The target was the Allergen V5/Tpx-1 related protein from Roseibacterium elongatum.

Target sequence: MTFRPLLLACAIVTGLSACANAPGTTRLSAEQSLNIASAGTQISLQRAQAGIVRPLAHSSALQAAAAQHAEYLSRTGGLSHDGQGGSTAHTRVTRTGYDSCRTAENIARGQSDLRTVLSDWTASAEHRRNMLDPRVTDYGIARAGSVWVLVLARPC

Starting minibinder: NFLKDLKKFLKKMAKKHGLKELDEKVIDRLVKKVENGEFEFQGVYRMLREMGLSEDEADEFIKEFMKFFLKAIKEMQQQ

Folding the sequences together gives this model.
Amino acid sequence: MTFRPLLLACAIVTGLSACANAPGTTRLSAEQSLNIASAGTQISLQRAQAGIVRPLAHSSALQAAAAQHAEYLSRTGGLSHDGQGGSTAHTRVTRTGYDSCRTAENIARGQSDLRTVLSDWTASAEHRRNMLDPRVTDYGIARAGSVWVLVLARPC
Amino acid sequence: NFLKDLKKFLKKMAKKHGLKELDEKVIDRLVKKVENGEFEFQGVYRMLREMGLSEDEADEFIKEFMKFFLKAIKEMQQQ
């Protein structure tokens, strides 16, 4: 039996590492995927009511930036656009490799579901202004514990 | 009921825009994504562009599609 088990094992290990888990990326739960799709749909519908017809596109880079900040705020108990290592929404976005020419961020703490957090942001003039900004084209949204982070951006 | 109306709407739009590639199989997949909460308007926009619609034609389709959703949401809030 002179099979090449080492080549097969190496191919399986490298394939699983390359296919299953990219660096800096984790699998989304069903709840996270549903929140992403629902937020894009609901925000794009609000934008259409305001005359902005082009729907927002989900970006995995903006998703990663949103998730990192939500986790930071959840861990530290804060609620601020200032993040880990003195980061801003913009620097968190560009650190992912997204070349941003327009960055906006909404944060919230305590809402139990997406419908409630979107309703609260819509009722707040500053948060609503970010969601209706005609200069943004892409979004990412994440929840960590009780913290919600929405990142909106346009690439250069 | 909503899903049946959505299917009828998509068939009407496929006919209106002459989109032979937006056939019953594609429409059923879109309806399923809406039912499952996996629906994204940008995915439909990309599909329409790949089917040959111009940016303006795809924007018009999406605008009418969004109007369909907004009407349905308003009707549910009045129940």
């Amino acid at each position: 039996m002179t099979f090449r088990p080492l080549l097969l094992a190496c191919a399986i290990v490298t394939g699983l590492s390359a296919c299953a888990n990219a660096p800096g990326t984790t699998r989304l739960s069903a709840e996270q995927s549903l929140n992403i799709a629902s937020a894009g749909t609901q925000i794009s519908l609000q934008r259409a009511q305001a005359g902005i017809v082009r729907p927002l596109a989900h970006s995995s880079a903006l998703q990663a930036a949103a998730a990192q900040h939500a986790e930071y705020l959840s861990r530290t108990g804060g609620l601020s656009h200032d993040g880990q290592g003195g980061s801003t929404a913009h620097t968190r976005v560009t650190r992912t490799g997204y070349d941003s020419c327009r960055t906006a961020e909404n944060i919230a703490r305590g809402q139990s579901d997406l419908r409630t957090v979107l309703s609260d942001w819509t009722a707040s003039a500053e948060h609503r202004r970010n969601m209706l900004d005609p200069r943004v084209t892409d979004y990412g949204i994440a929840r960590a514990g009780s913290v919600w982070v929405l990142v909106l951006a346009r690439p250069c | 009921n909503f899903l049946k109306d959505l299917k009828k709407f998509l068939k009407k739009m496929a006919k209106k825009h002459g989109l032979k590639e937006l056939d019953e199989k594609v429409i059923d997949r879109l309806v399923k994504k809406v039912e499952n909460g996996e629906f994204e308007f940008q995915g439909v926009y990309r599909m329409l562009r790949e089917m040959g619609l111009s940016e303006d034609e795809a924007d018009e389709f999406i605008k009418e599609f969004m109007k369909f959703f907004l009407k349905a949401i308003k009707e549910m809030q009045q129940q």

All structures and outcomes described here were predicted by computation, and none was measured in an experiment.

The first step made the binder swaps F41->L/I62->A/M66->R/L70->A. Between them, the original side chains covered the target's T41, S44, L45, A48, Q49 and P55. The variant ranked far worse than the starting design, which remained the running best. It could not be placed reliably on the target, plausibly because three side chains shrank and a charge entered a largely nonpolar patch.

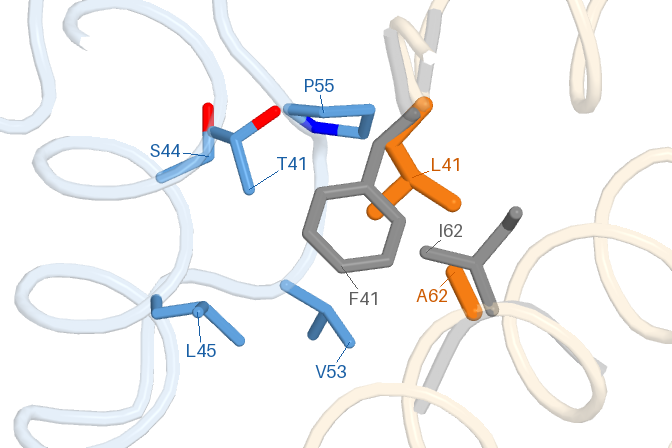
F41->L/I62->A overlaid on the earlier pose near target T41, L45 and P55, with old side chains gray, new ones orange and target residues blue. Each close-up shows one of several predicted models, with close polar atoms joined by dashes; the text follows the consensus of the predictions, so the two can differ.

Next came E38->D, at a binder loop residue that only grazed target A37. The ranking was essentially unchanged, and the swap was not kept. The aspartate grazed the same alanine, suggesting that the length of this acidic side chain mattered little.

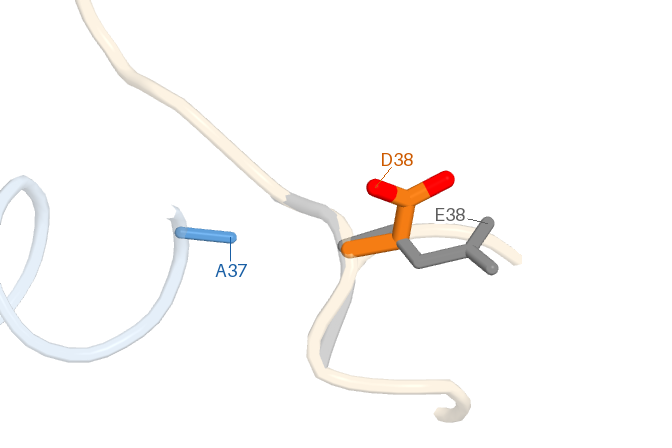
E38->D beside target A37, with the old binder overlaid on the new pose.

I62->E replaced an isoleucine in the binder's fourth helix that rested against target P55. This was predicted to impair binding severely. No dependable pose emerged, and a likely reason was the cost of stripping water from a carboxylate to seat it against a nonpolar proline ring.

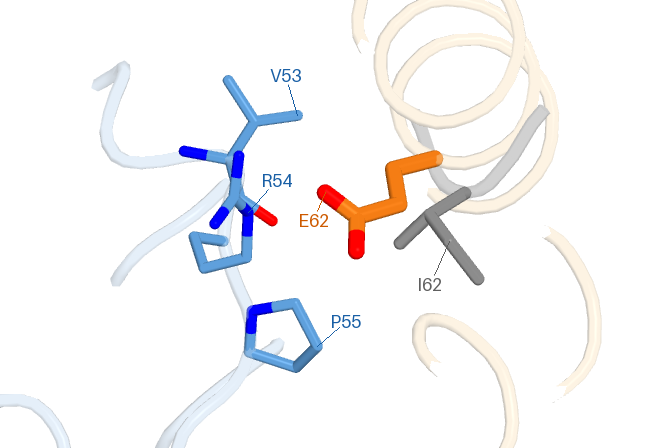
I62->E overlaid on the earlier pose near target V53, R54 and P55.

In N36->D/G37->S/E40->K/D59->P, the first two binder residues had brushed target L34, while E40 lay against target A37 and D59 formed a salt bridge with target R54. The result was far inferior by the score, and its placement was uncertain. Proline could have both removed the ion pair and disturbed the fourth helix, though its effect was not isolated.

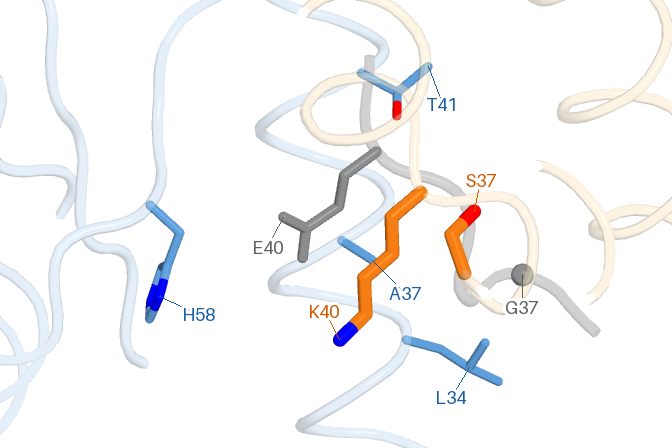
E40->K/G37->S with target L34, A37, T41 and H58.

The step F41->S/I62->A/K63->E/I73->N changed two binder residues that met target P55, a lysine lying on target V53 and an isoleucine at the edge of target L45. It ranked far worse and gave no trustworthy complex. Trading three bulky hydrophobic groups for small or polar ones probably left too little surface to bury.

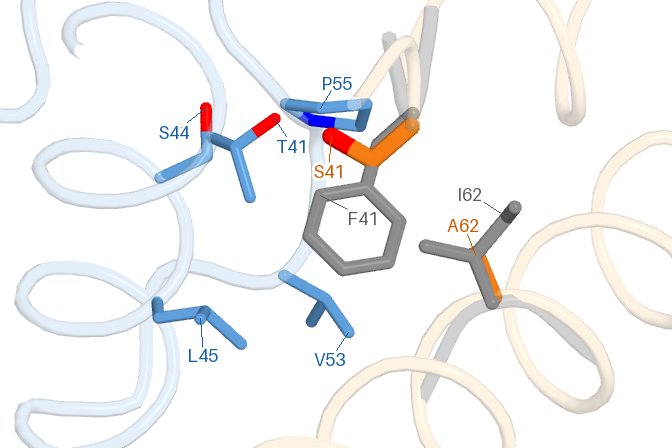
F41->S/I62->A overlaid on the earlier pose near target T41, L45, V53 and P55.

F41->R/K63->E/F69->Y/I73->L altered the same lysine and three binder residues around target L45. The variant was expected to be a much weaker binder. Its contacts could not be assigned with confidence, but arginine seemed poorly suited to the nonpolar site that binder F41 had occupied.

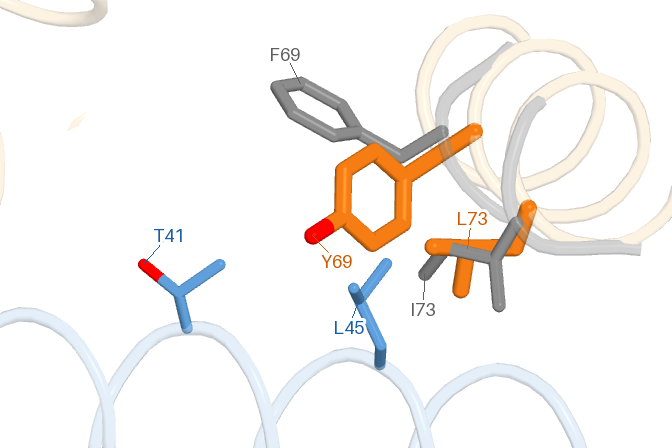
F69->Y/I73->L overlaid on the earlier pose near target T41 and L45.

Q42->H changed a glutamine in the binder's third helix that touched target A57. It ranked far better and became the running best. The histidine lay across target P55, L56 and A57, and two hydrogen bonds appeared elsewhere, from binder E40 to target Y139 and from binder Y45 to target R54. The flat ring may have fitted this loop more closely than a flexible amide, helping its neighbours settle.

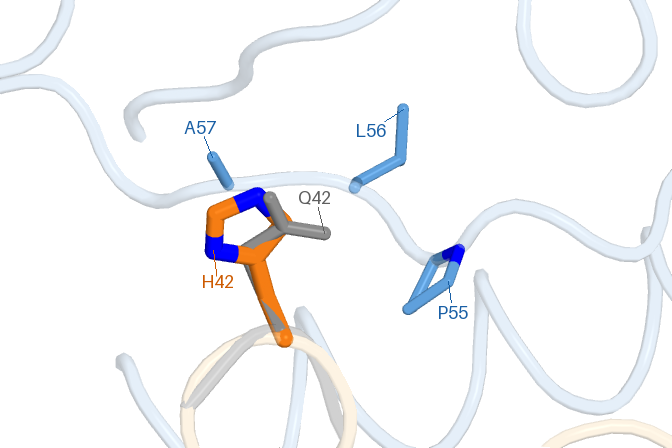
Q42->H against target P55, L56 and A57, with the old binder overlaid on the new pose.

E40->V/F41->I/H42->F/M76->F followed. The first three binder residues had spanned target A37, Y139, T41, L45 and P55 to A57, while M76 reached target L6 and A9. The variant was far inferior by the score. In a shifted pose, binder I41 and F42 kept their predecessors' partners, but the hydrogen bond to target Y139 and the contacts of binder position 76 vanished. These losses, or a poorer fit of the new shapes, may have outweighed a new backbone hydrogen bond to target T41.

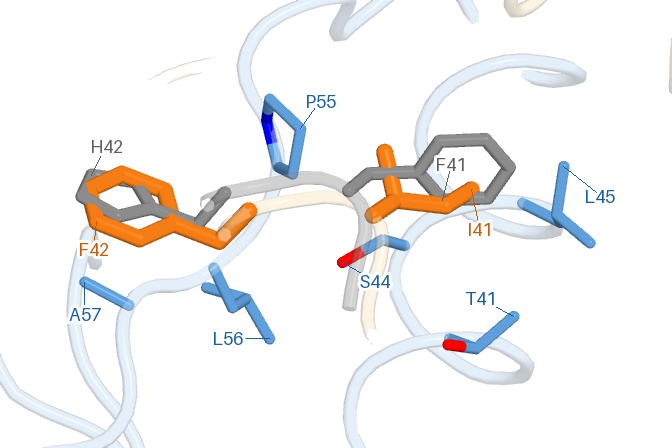
F41->I/H42->F with target T41, L45, P55, L56 and A57.

Before E55->N/L70->F/I73->E/Q79->I, binder L70 sat against target L45 and Q49, binder E55 and I73 skimmed target R54 and L45 respectively, and Q79 had no regular partner. The step ranked worse. The pose moved, with binder F70 retaining the leucine's contacts and E73 disengaged. Added bulk or charge near target L45 may have been unfavorable.

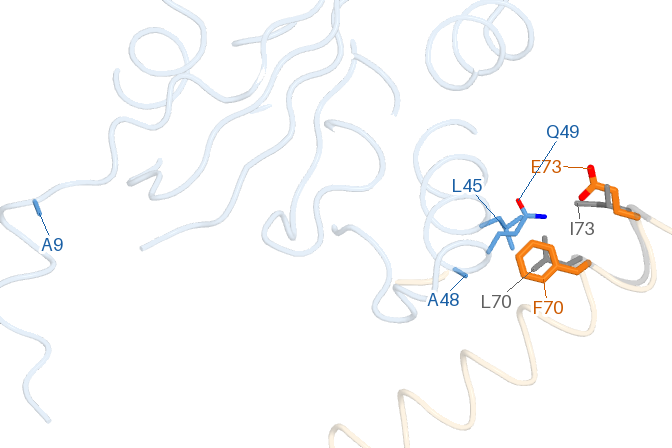
L70->F/I73->E with target A9, L45, A48 and Q49.

R49->L replaced an arginine in the binder's third helix that made no lasting contact with the target. It ranked about level with the running best and was set aside. Although the pose shifted, leucine found no partner either, as would fit a position outside the interface.

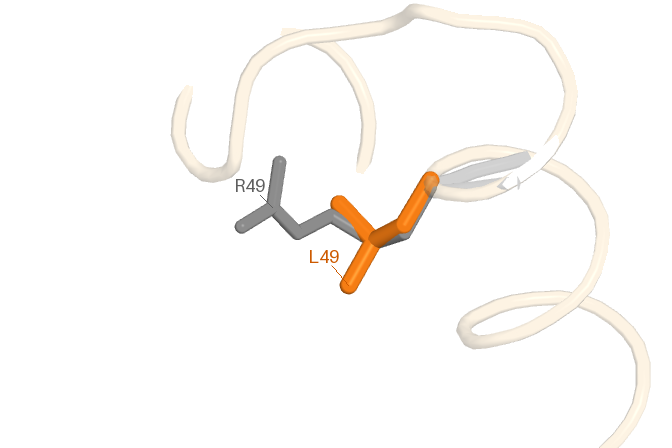
R49->L with the old binder overlaid on the new pose and no target residue near enough to draw.

Of the binder residues changed in E38->L/R49->L/F65->L/K67->G, only E38 had reached the target, lightly, at A37. The step was predicted to improve binding, and all four swaps entered the running best. With the pose adjusted, binder L38 nestled against target S33 and L34. This added nonpolar contact was a plausible cause, although the swaps at binder positions 65 and 67 could have acted indirectly.

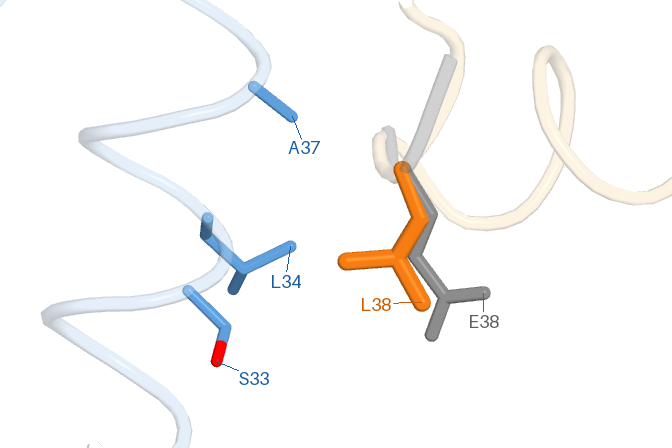
E38->L with target S33, L34 and A37.

Then came L38->I/F39->Y/E40->D/E55->I. In the running best, these binder residues respectively touched target S33 and L34, bonded through the backbone to target T41, engaged target A37 and Y139, and formed a salt bridge with target R54. The variant ranked worse. The pose shifted and, of those interactions, only the backbone hydrogen bond survived intact, so several small losses may have added up.

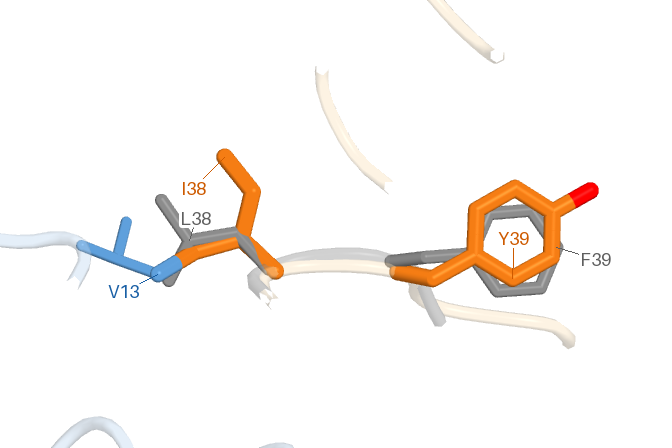
L38->I/F39->Y with target V13, the old binder overlaid on the new pose.

V26->K/V31->L/E40->S/H42->D altered two residues of the binder's second helix that lacked target partners, along with those holding target Y139 and P55 to A57. The score hardly moved, and the running best stood. Binder S40 merely brushed target T41, whereas D42 preserved all three of the histidine's contacts. Neither the bond to target Y139 nor a ring at binder position 42 therefore seemed indispensable in this setting.

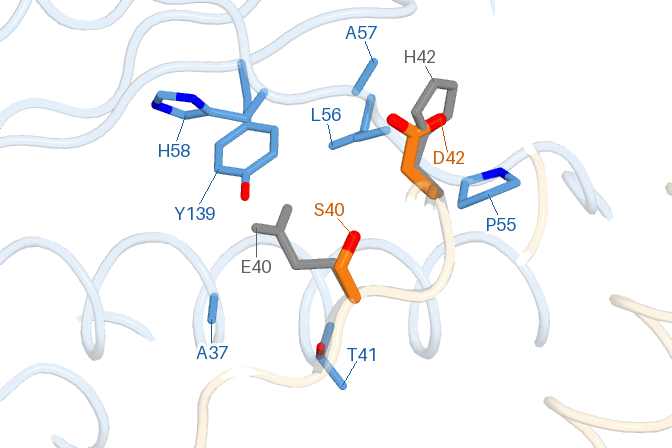
H42->D/E40->S with target T41, P55, L56, A57 and Y139.

F39->T/E40->D/Y45->H/D59->E changed the binder loop residues bonded to target T41 and Y139, plus two polar partners of target R54. It ranked about the same and was not adopted. In the altered pose, binder T39 kept the backbone bond and also leaned on target T41, H45 still lay on target R54, and E59 met target V53. These contacts perhaps offset the loss of two hydrogen bonds, a salt bridge and the contact of binder H42 with target P55.

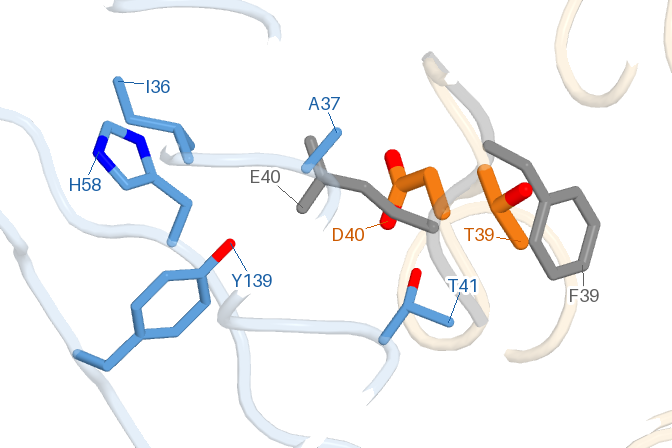
F39->T/E40->D with target I36, A37, T41 and Y139.

F41->Y added a hydroxyl to the binder ring lodged among target T41, L45 and P55. The design was expected to be a far weaker binder. Tyrosine touched the same three residues, while binder F69 lost target L45 and binder I62 gained target V53. These modest changes did not explain so large a drop; the hydroxyl may have been crowded or buried without a partner.

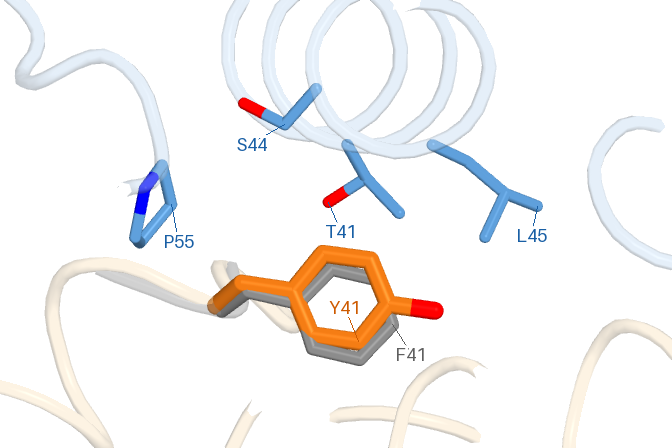
F41->Y among target T41, S44, L45 and P55, with the old binder overlaid on the new pose.

F39->L/E40->Q/F69->L/I73->L involved the binder loop contacts with target T41, A37 and Y139, and two helical residues beside target L45. It was inferior by the score. The backbone bond and the contact with target A37 persisted, but the bond to target Y139 was gone, and neither L69 nor L73 of the binder held the target steadily. Thinner coverage of target L45 probably contributed.

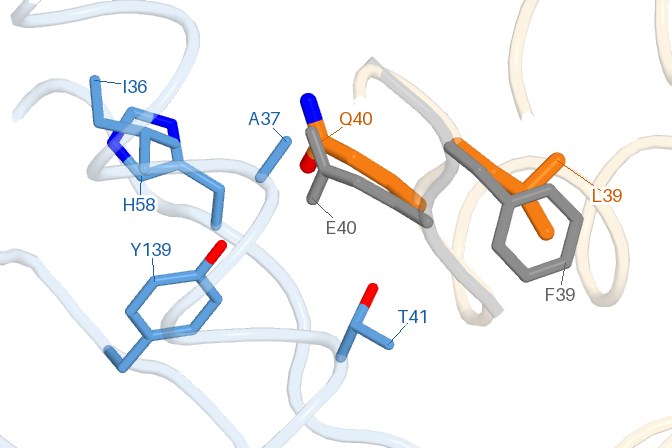
E40->Q/F39->L with target I36, A37, T41 and Y139.

F41->N put a small amide in place of the binder ring that contacted target T41, L45 and P55. It ranked far worse, leaving no reliable pose. Asparagine was presumably too short and too polar to fill the site.

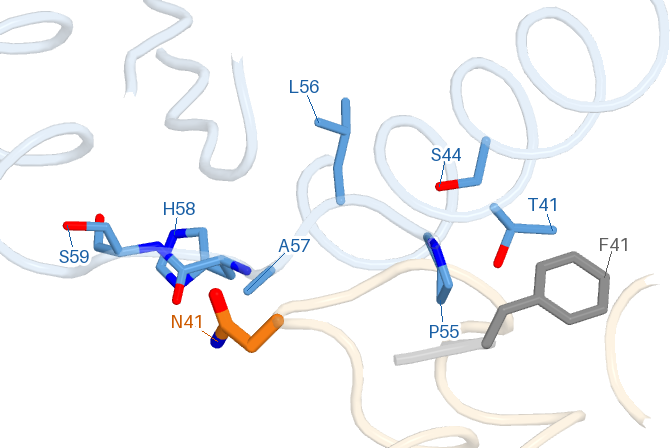
F41->N overlaid on the earlier pose near target T41, S44 and P55 to S59.

The best design overall carried E38->L/Q42->H/R49->L/F65->L/K67->G. It ranked far better than the starting design, and its interface was predicted with confidence.

Its sequence: NFLKDLKKFLKKMAKKHGLKELDEKVIDRLVKKVENGLFEFHGVYRMLLEMGLSEDEADEFIKELMGFFLKAIKEMQQQ

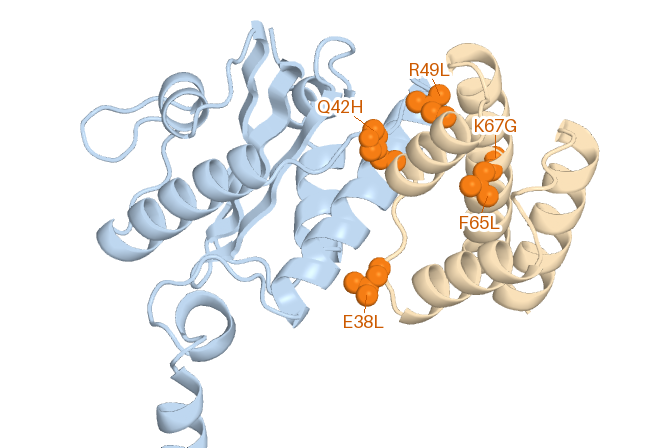
The whole final complex, with the target pale blue, the binder pale orange and the side chains that differ from the start as orange spheres.

The predictions favored a binder that laid hydrophobic side chains over target L45 and P55. Single swaps supported phenylalanine at binder position 41 and a nonpolar residue such as isoleucine at 62. Binder M66, F69 and L70 completed this patch, although they were changed only in combination. Histidine at binder position 42, spanning target P55 to A57, gave the clearest gain, and leucine at 38, against target S33 and L34, was part of a further one.

Around this core, the binder's backbone at position 39 bonded to target T41 with several different side chains. The polar links from binder E40 to target Y139, and from binder Y45 and D59 to target R54, appeared replaceable. The predictions argued against polar or charged groups in the core, even one hydroxyl at binder position 41, and against shrinking several of its hydrophobic side chains at once.